The target is osmotically inducible protein C: MAHGTAHIGRDTYRTDIDVSGHRLVADEPTALGGADAGPAPYDLILAGLGACTAITLRMYADRKDWPLDSVDVALRTVKGEHGLEIKRTLTLAGLDEEQRAQLADVAERTPVTLTLKGGLPIHTTLA

The starting antibody Fv, with VH and VL each numbered sequentially: VH: QVQLVQSGAEVKKPGASVKVSCKASGYTSTHQTAHWVRQAPGQGLEWMGYIDLLYLLTKYNEKFKGKATMTSDTSASTAYMELSSLRSDDTAVYYCARSEFPFSYFLYWGQGTTVTVSS VL: DIVMTQSPSTLSASVGDRVTITCKASQSIRDMLAWYQQKPGKAPKLLISDASTLQSGVPSRFSGSGSGTEFTLTISSLQPDDFATYFCQQSGSTPRTFGQGTKLEIK

All structures and binding outcomes here come from computation, and none has been measured in an experiment.

## Round 1: VH Y55I + VH F101V

VH Y55, in CDR-H2, rests against target P111. VH F101, in CDR-H3, contacts target T56, M59 and P111 and makes a backbone hydrogen bond to target R63. The pair of edits is predicted to weaken binding greatly, and the starting design remains the baseline.

The variant cannot be placed reliably on the target, so its contacts are unknown. Smaller, β-branched side chains may cover this largely nonpolar patch less well than two aromatic rings, though either edit could be responsible.

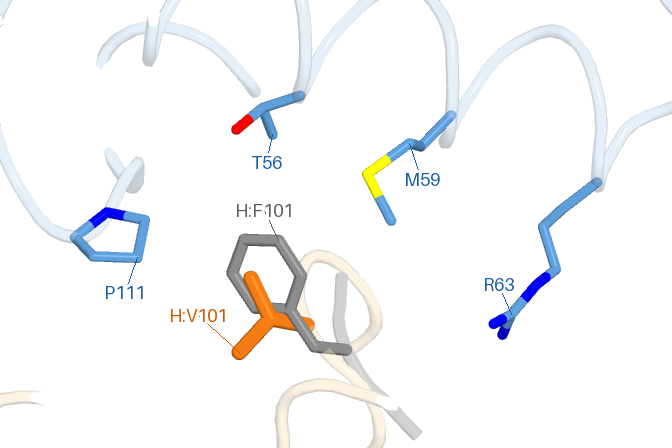
VH F101V with target T56, M59, R63 and P111, showing the old side chain in gray, the new one in orange and target residues in blue. Throughout, dashed lines are the polar contacts of just the one model drawn; a bond that most other predictions lack is treated as absent in the text.

## Round 2: VL R30I

VL R30, in CDR-L1, lies along a target helix, touching A101 and Q102 and forming salt bridges with E98 and D105. With isoleucine here, predicted affinity is much lower.

No dependable pose emerges. Isoleucine gives up both salt bridges, and its short, branched shape may offer too little contact with the helix to compensate.

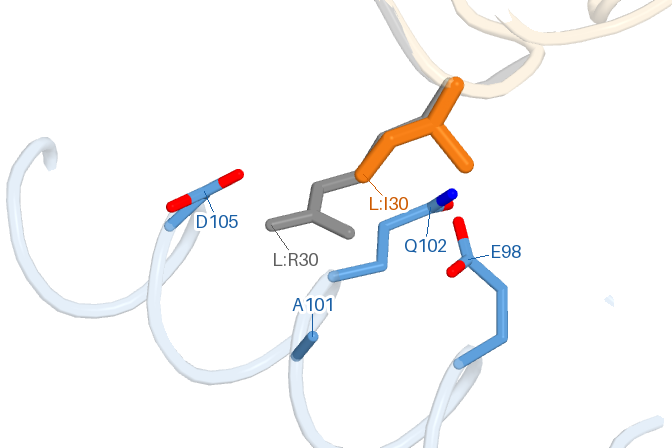
VL R30I, laid onto the baseline pose, with target E98, A101, Q102 and D105.

## Round 3: VL D31L

The neighboring VL D31 forms a salt bridge with target K64 and a hydrogen bond with target Q102. Leucine comes out far behind in the prediction.

Its placement is uncertain. Leucine resembles aspartate in shape, but its side chain has neither charge nor hydrogen-bonding groups, so it probably leaves both polar partners unsatisfied.

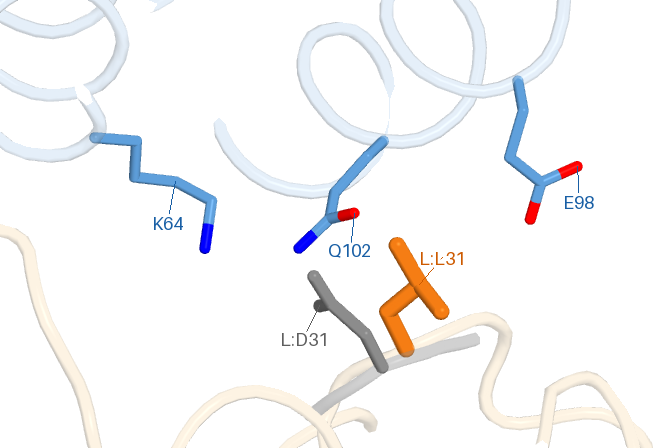
VL D31L with target K64, E98 and Q102.

## Round 4: VL D31Y

Tyrosine now replaces the aspartate that links target K64 and Q102. The edit is predicted to impair binding severely.

Again there is no trustworthy pose to inspect. A tyrosine hydroxyl can form hydrogen bonds, but it sits much farther from the backbone and is uncharged, which likely makes it a poor substitute beside the lysine.

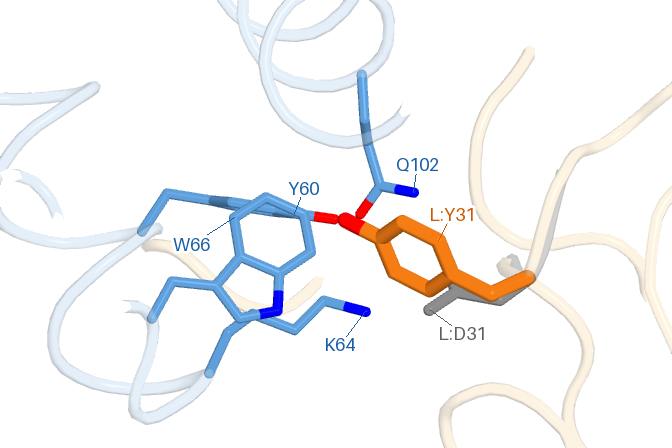
VL D31Y, superimposed on the baseline pose, with target Y60, K64, W66 and Q102.

## Round 5: VH Y50W + VH L54H

Both CDR-H2 residues make only marginal contact, VH Y50 with target L114 and VH L54 with target M1. Predicted affinity is essentially unchanged, and neither edit is carried forward.

VH W50 now sits against target L114, while VH H54 still only grazes target M1. The unedited VH L56 also gains contact with that methionine. These peripheral contacts may be worth little, or the two edits may offset each other.

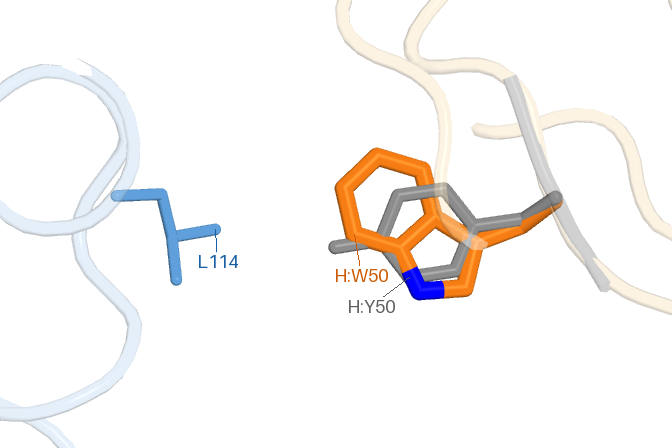
VH Y50W beside target L114.

## Round 6: VH L54M + VL R30G

VH L54 just brushes target M1, whereas VL R30 spans target E98, A101, Q102 and D105. The combination comes out far behind the baseline in the prediction.

The model settles on no clear binding arrangement. Glycine removes the whole side chain from the helix contact and may loosen CDR-L1. That makes it the likelier cause, although its effect is not separated from that of VH L54M.

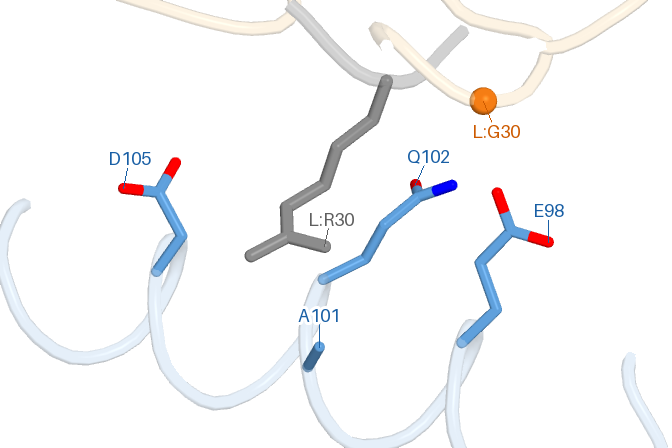
VL R30G with target E98, A101, Q102 and D105.

## Round 7: VH F101H

This edit changes only the phenyl ring that lies against target T56, M59 and P111. Histidine is predicted to weaken binding sharply.

The new contacts cannot be assigned with confidence. Histidine keeps a flat ring but is smaller and more polar, which suggests that this patch needs hydrophobic bulk and that aromaticity alone is insufficient.

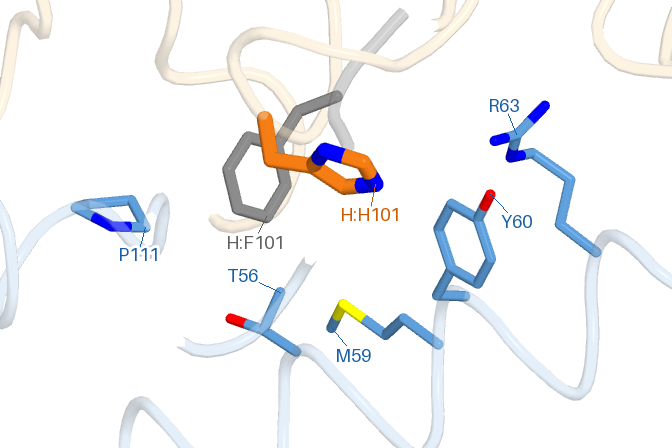
VH F101H among target T56, M59, Y60, R63 and P111.

## Round 8: VL R30S

Serine replaces the arginine that pairs with target E98 and D105 and covers target A101 and Q102. Predicted affinity is lower, and the baseline is still the starting design.

The pose is unresolved, but serine is probably too short to cover this stretch of helix. Without contacts to compare, it is unclear why the loss is milder than with isoleucine.

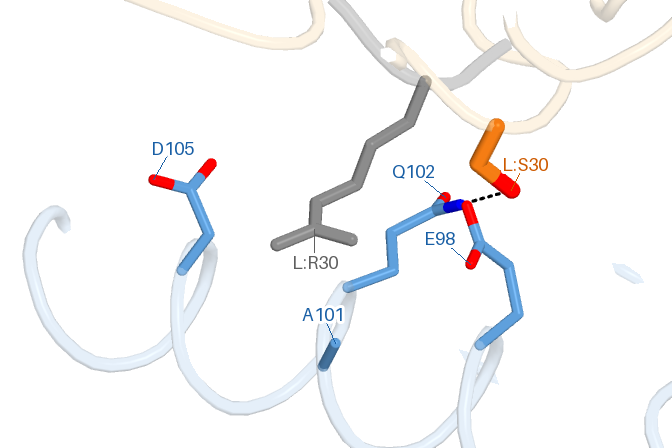
VL R30S with target E98, A101, Q102 and D105.

## Round 9: VH Y55P + VH F101M

Both original rings touch target P111, and VH F101 also reaches target T56 and M59. Together the edits are predicted to impair binding heavily.

No reliable complex is obtained. Methionine is hydrophobic but lacks a broad, rigid face, while proline removes an aromatic contact and may distort CDR-H2. As in round 1, the loss cannot be divided between the two positions.

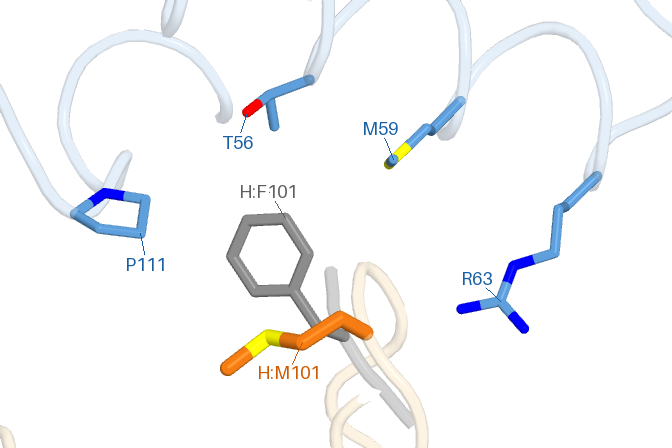
VH F101M, overlaid on the baseline pose, with target T56, M59, R63 and P111.

## Round 10: VL G92R

VL G92, in CDR-L3, has no side chain and makes only glancing contact with target R109. Arginine is predicted to strengthen binding, and this variant becomes the baseline.

VL R92 forms a salt bridge with target D105 and a backbone hydrogen bond to target R109. VL R30 also gains packing against target D105. The benefit plausibly comes from a long, positive side chain reaching an acidic partner from a nearly unused position.

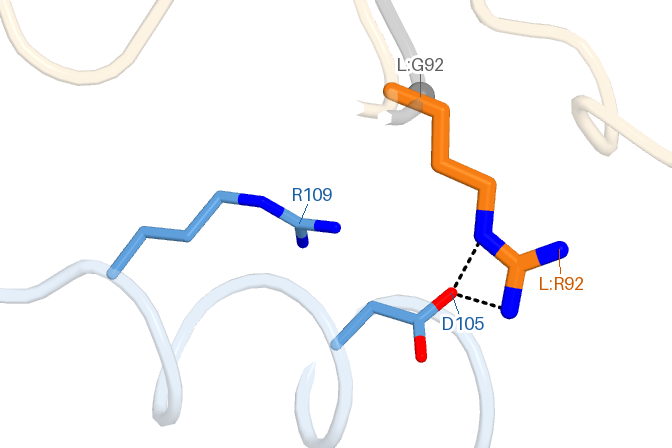
VL G92R with target D105 and R109.

## Round 11: VL R30F

In the new baseline, VL R30 lies against target A101, Q102 and D105 and keeps its salt bridges to target E98 and D105. Phenylalanine comes out far ahead in the prediction and is carried forward with VL G92R.

VL F30 covers the same three residues with no salt bridge. Elsewhere, VH P102 loses contact with target T56, and VL R96 no longer sits close to the like-charged target R109. A broad, flat ring probably fits this helix surface better than flexible arginine, providing coverage that isoleucine, serine and glycine cannot. Those were tried without VL R92, however, whose own bridge to target D105 may make the charge at VL position 30 easier to give up.

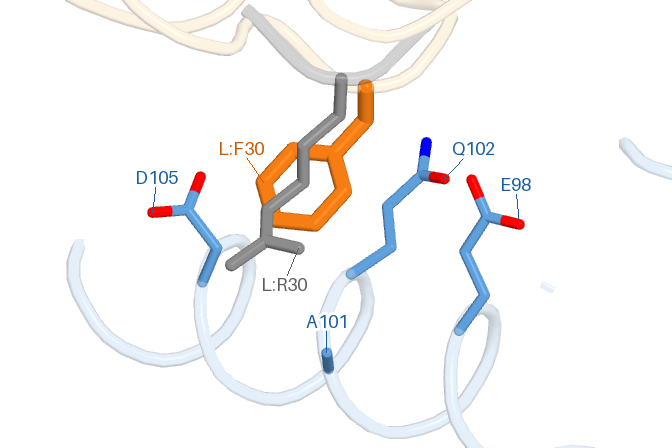
VL R30F with target E98, A101, Q102 and D105.

## Round 12: VH P102W + VL R92K

VH P102 nestles against target M59 and Y60. VL R92 packs and pairs with target D105 and makes a backbone hydrogen bond to target R109, despite their like charges. With both edits, predicted affinity is far lower, so neither is kept.

VL K92 preserves the favorable contacts of the arginine, but VH W102 only skims target T56. VH F101 loses its contact with target M59 and its hydrogen bond to target R63, and VH F103 comes away from target K64. This pattern suggests that replacing compact, rigid proline with tryptophan unseats CDR-H3, although that edit is not tested alone.

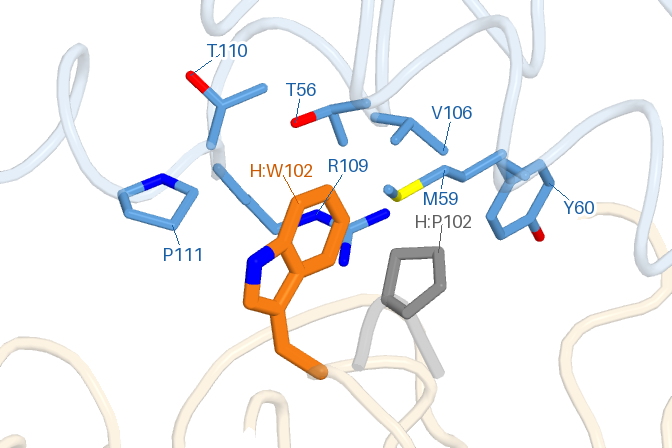
VH P102W with target T56, M59, Y60, V106, R109, T110 and P111.

## Round 13: VL S93D + VL R96F

In CDR-L3, VL S93 scarcely reaches target R109, and VL R96 has no persistent target contact. The pair is predicted to improve binding, and both edits join the baseline.

VL D93 lies against target R109 and forms a salt bridge with it, while VL F96 makes no lasting contact. The new charge pair is a plausible explanation. Removing a positive charge from this loop may also help, so neither edit can take sole credit.

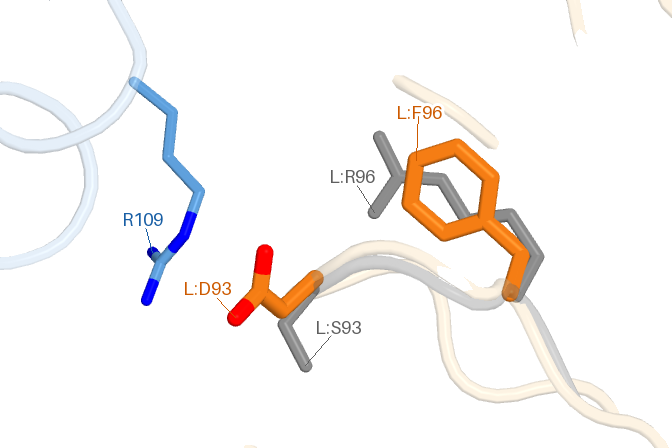
VL S93D + VL R96F with target R109.

## Round 14: VL F30Y + VL D31Q

VL F30 covers target A101, Q102 and D105, and VL D31 bonds to target K64 and Q102. These edits are predicted to weaken binding substantially and are not retained.

VL Y30 keeps the same three contacts, whereas VL Q31 loses both bonds and only brushes target Q102. Loss of the carboxylate is the likely cause, in line with rounds 3 and 4, though a cost from the tyrosine hydroxyl cannot be excluded.

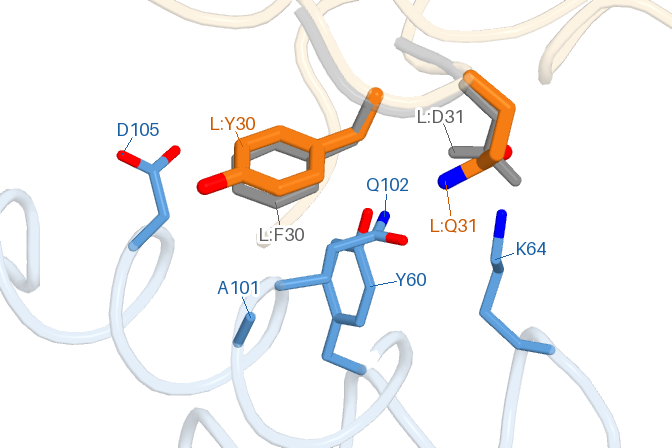
VL F30Y + VL D31Q with target Y60, K64, A101, Q102 and D105.

## Round 15: VL D31Y

The edit from round 4 returns on the current baseline, where VL D31 still engages target K64 and Q102. It again comes out far behind in the prediction.

This time the contacts can be read. VL Y31 touches and hydrogen-bonds to target E98 in place of the original partners, and VL D50 loses its packing against target K64. The new hydrogen bond apparently cannot make up for a well-placed charge pair.

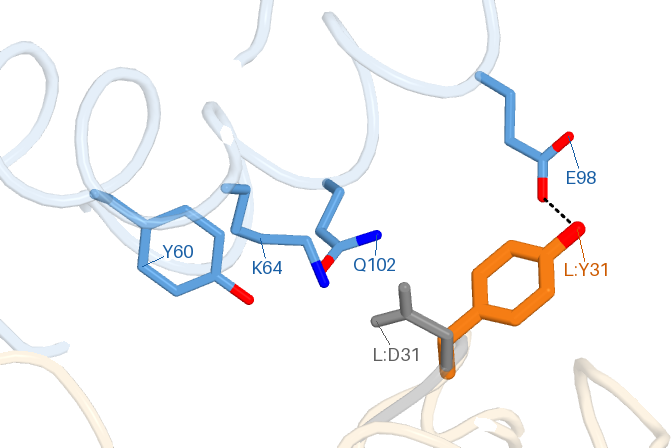
VL D31Y with target Y60, K64, E98 and Q102.

## The final baseline

The best design is that of round 13, carrying VL R30F + VL G92R + VL S93D + VL R96F with VH unchanged. Its predicted affinity is much higher than that of the start, and its interface is modelled with confidence.

Its sequence is: VH: QVQLVQSGAEVKKPGASVKVSCKASGYTSTHQTAHWVRQAPGQGLEWMGYIDLLYLLTKYNEKFKGKATMTSDTSASTAYMELSSLRSDDTAVYYCARSEFPFSYFLYWGQGTTVTVSS VL: DIVMTQSPSTLSASVGDRVTITCKASQSIFDMLAWYQQKPGKAPKLLISDASTLQSGVPSRFSGSGSGTEFTLTISSLQPDDFATYFCQQSRDTPFTFGQGTKLEIK

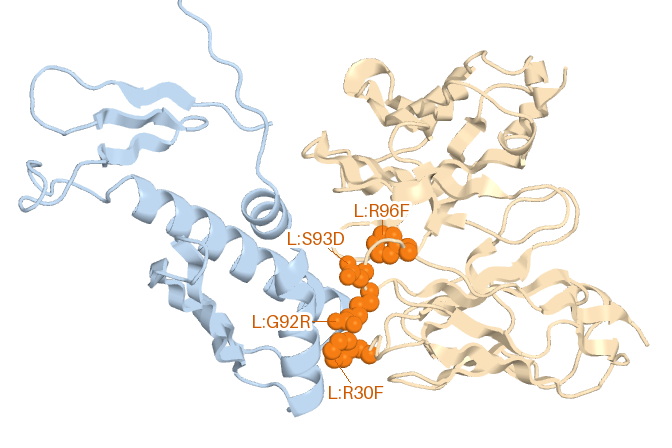
The final complex, with the target in pale blue, the binder in pale orange and the side chains that differ from the start as orange spheres.

## What the predictions favor

On VH, the predictions favor a hydrophobic CDR-H3 tip. VH F101 covers target T56, M59 and P111, compact VH P102 fits against target T56, M59 and Y60, and VH F103 lies on target Y60, R63 and K64. VH E100 adds a salt bridge to target R63, and VH Y55 and L57 contact target P111. Of these positions, only VH F101 is tested by a single edit.

On VL, they favor phenylalanine at position 30 against the target helix at A101, Q102 and D105, surrounded by matched charges. VL D31 and D50 meet target K64, VL R92 meets target D105, and VL D93, introduced together with VL F96, meets target R109.

The changes to avoid are neutral replacements for VL D31, small or β-branched residues at VL position 30, a smaller or more polar side chain at VH position 101, and probably a bulky one at VH position 102. Extra contact with target M1 and L114 brings no predicted gain in the one round that isolates changes there.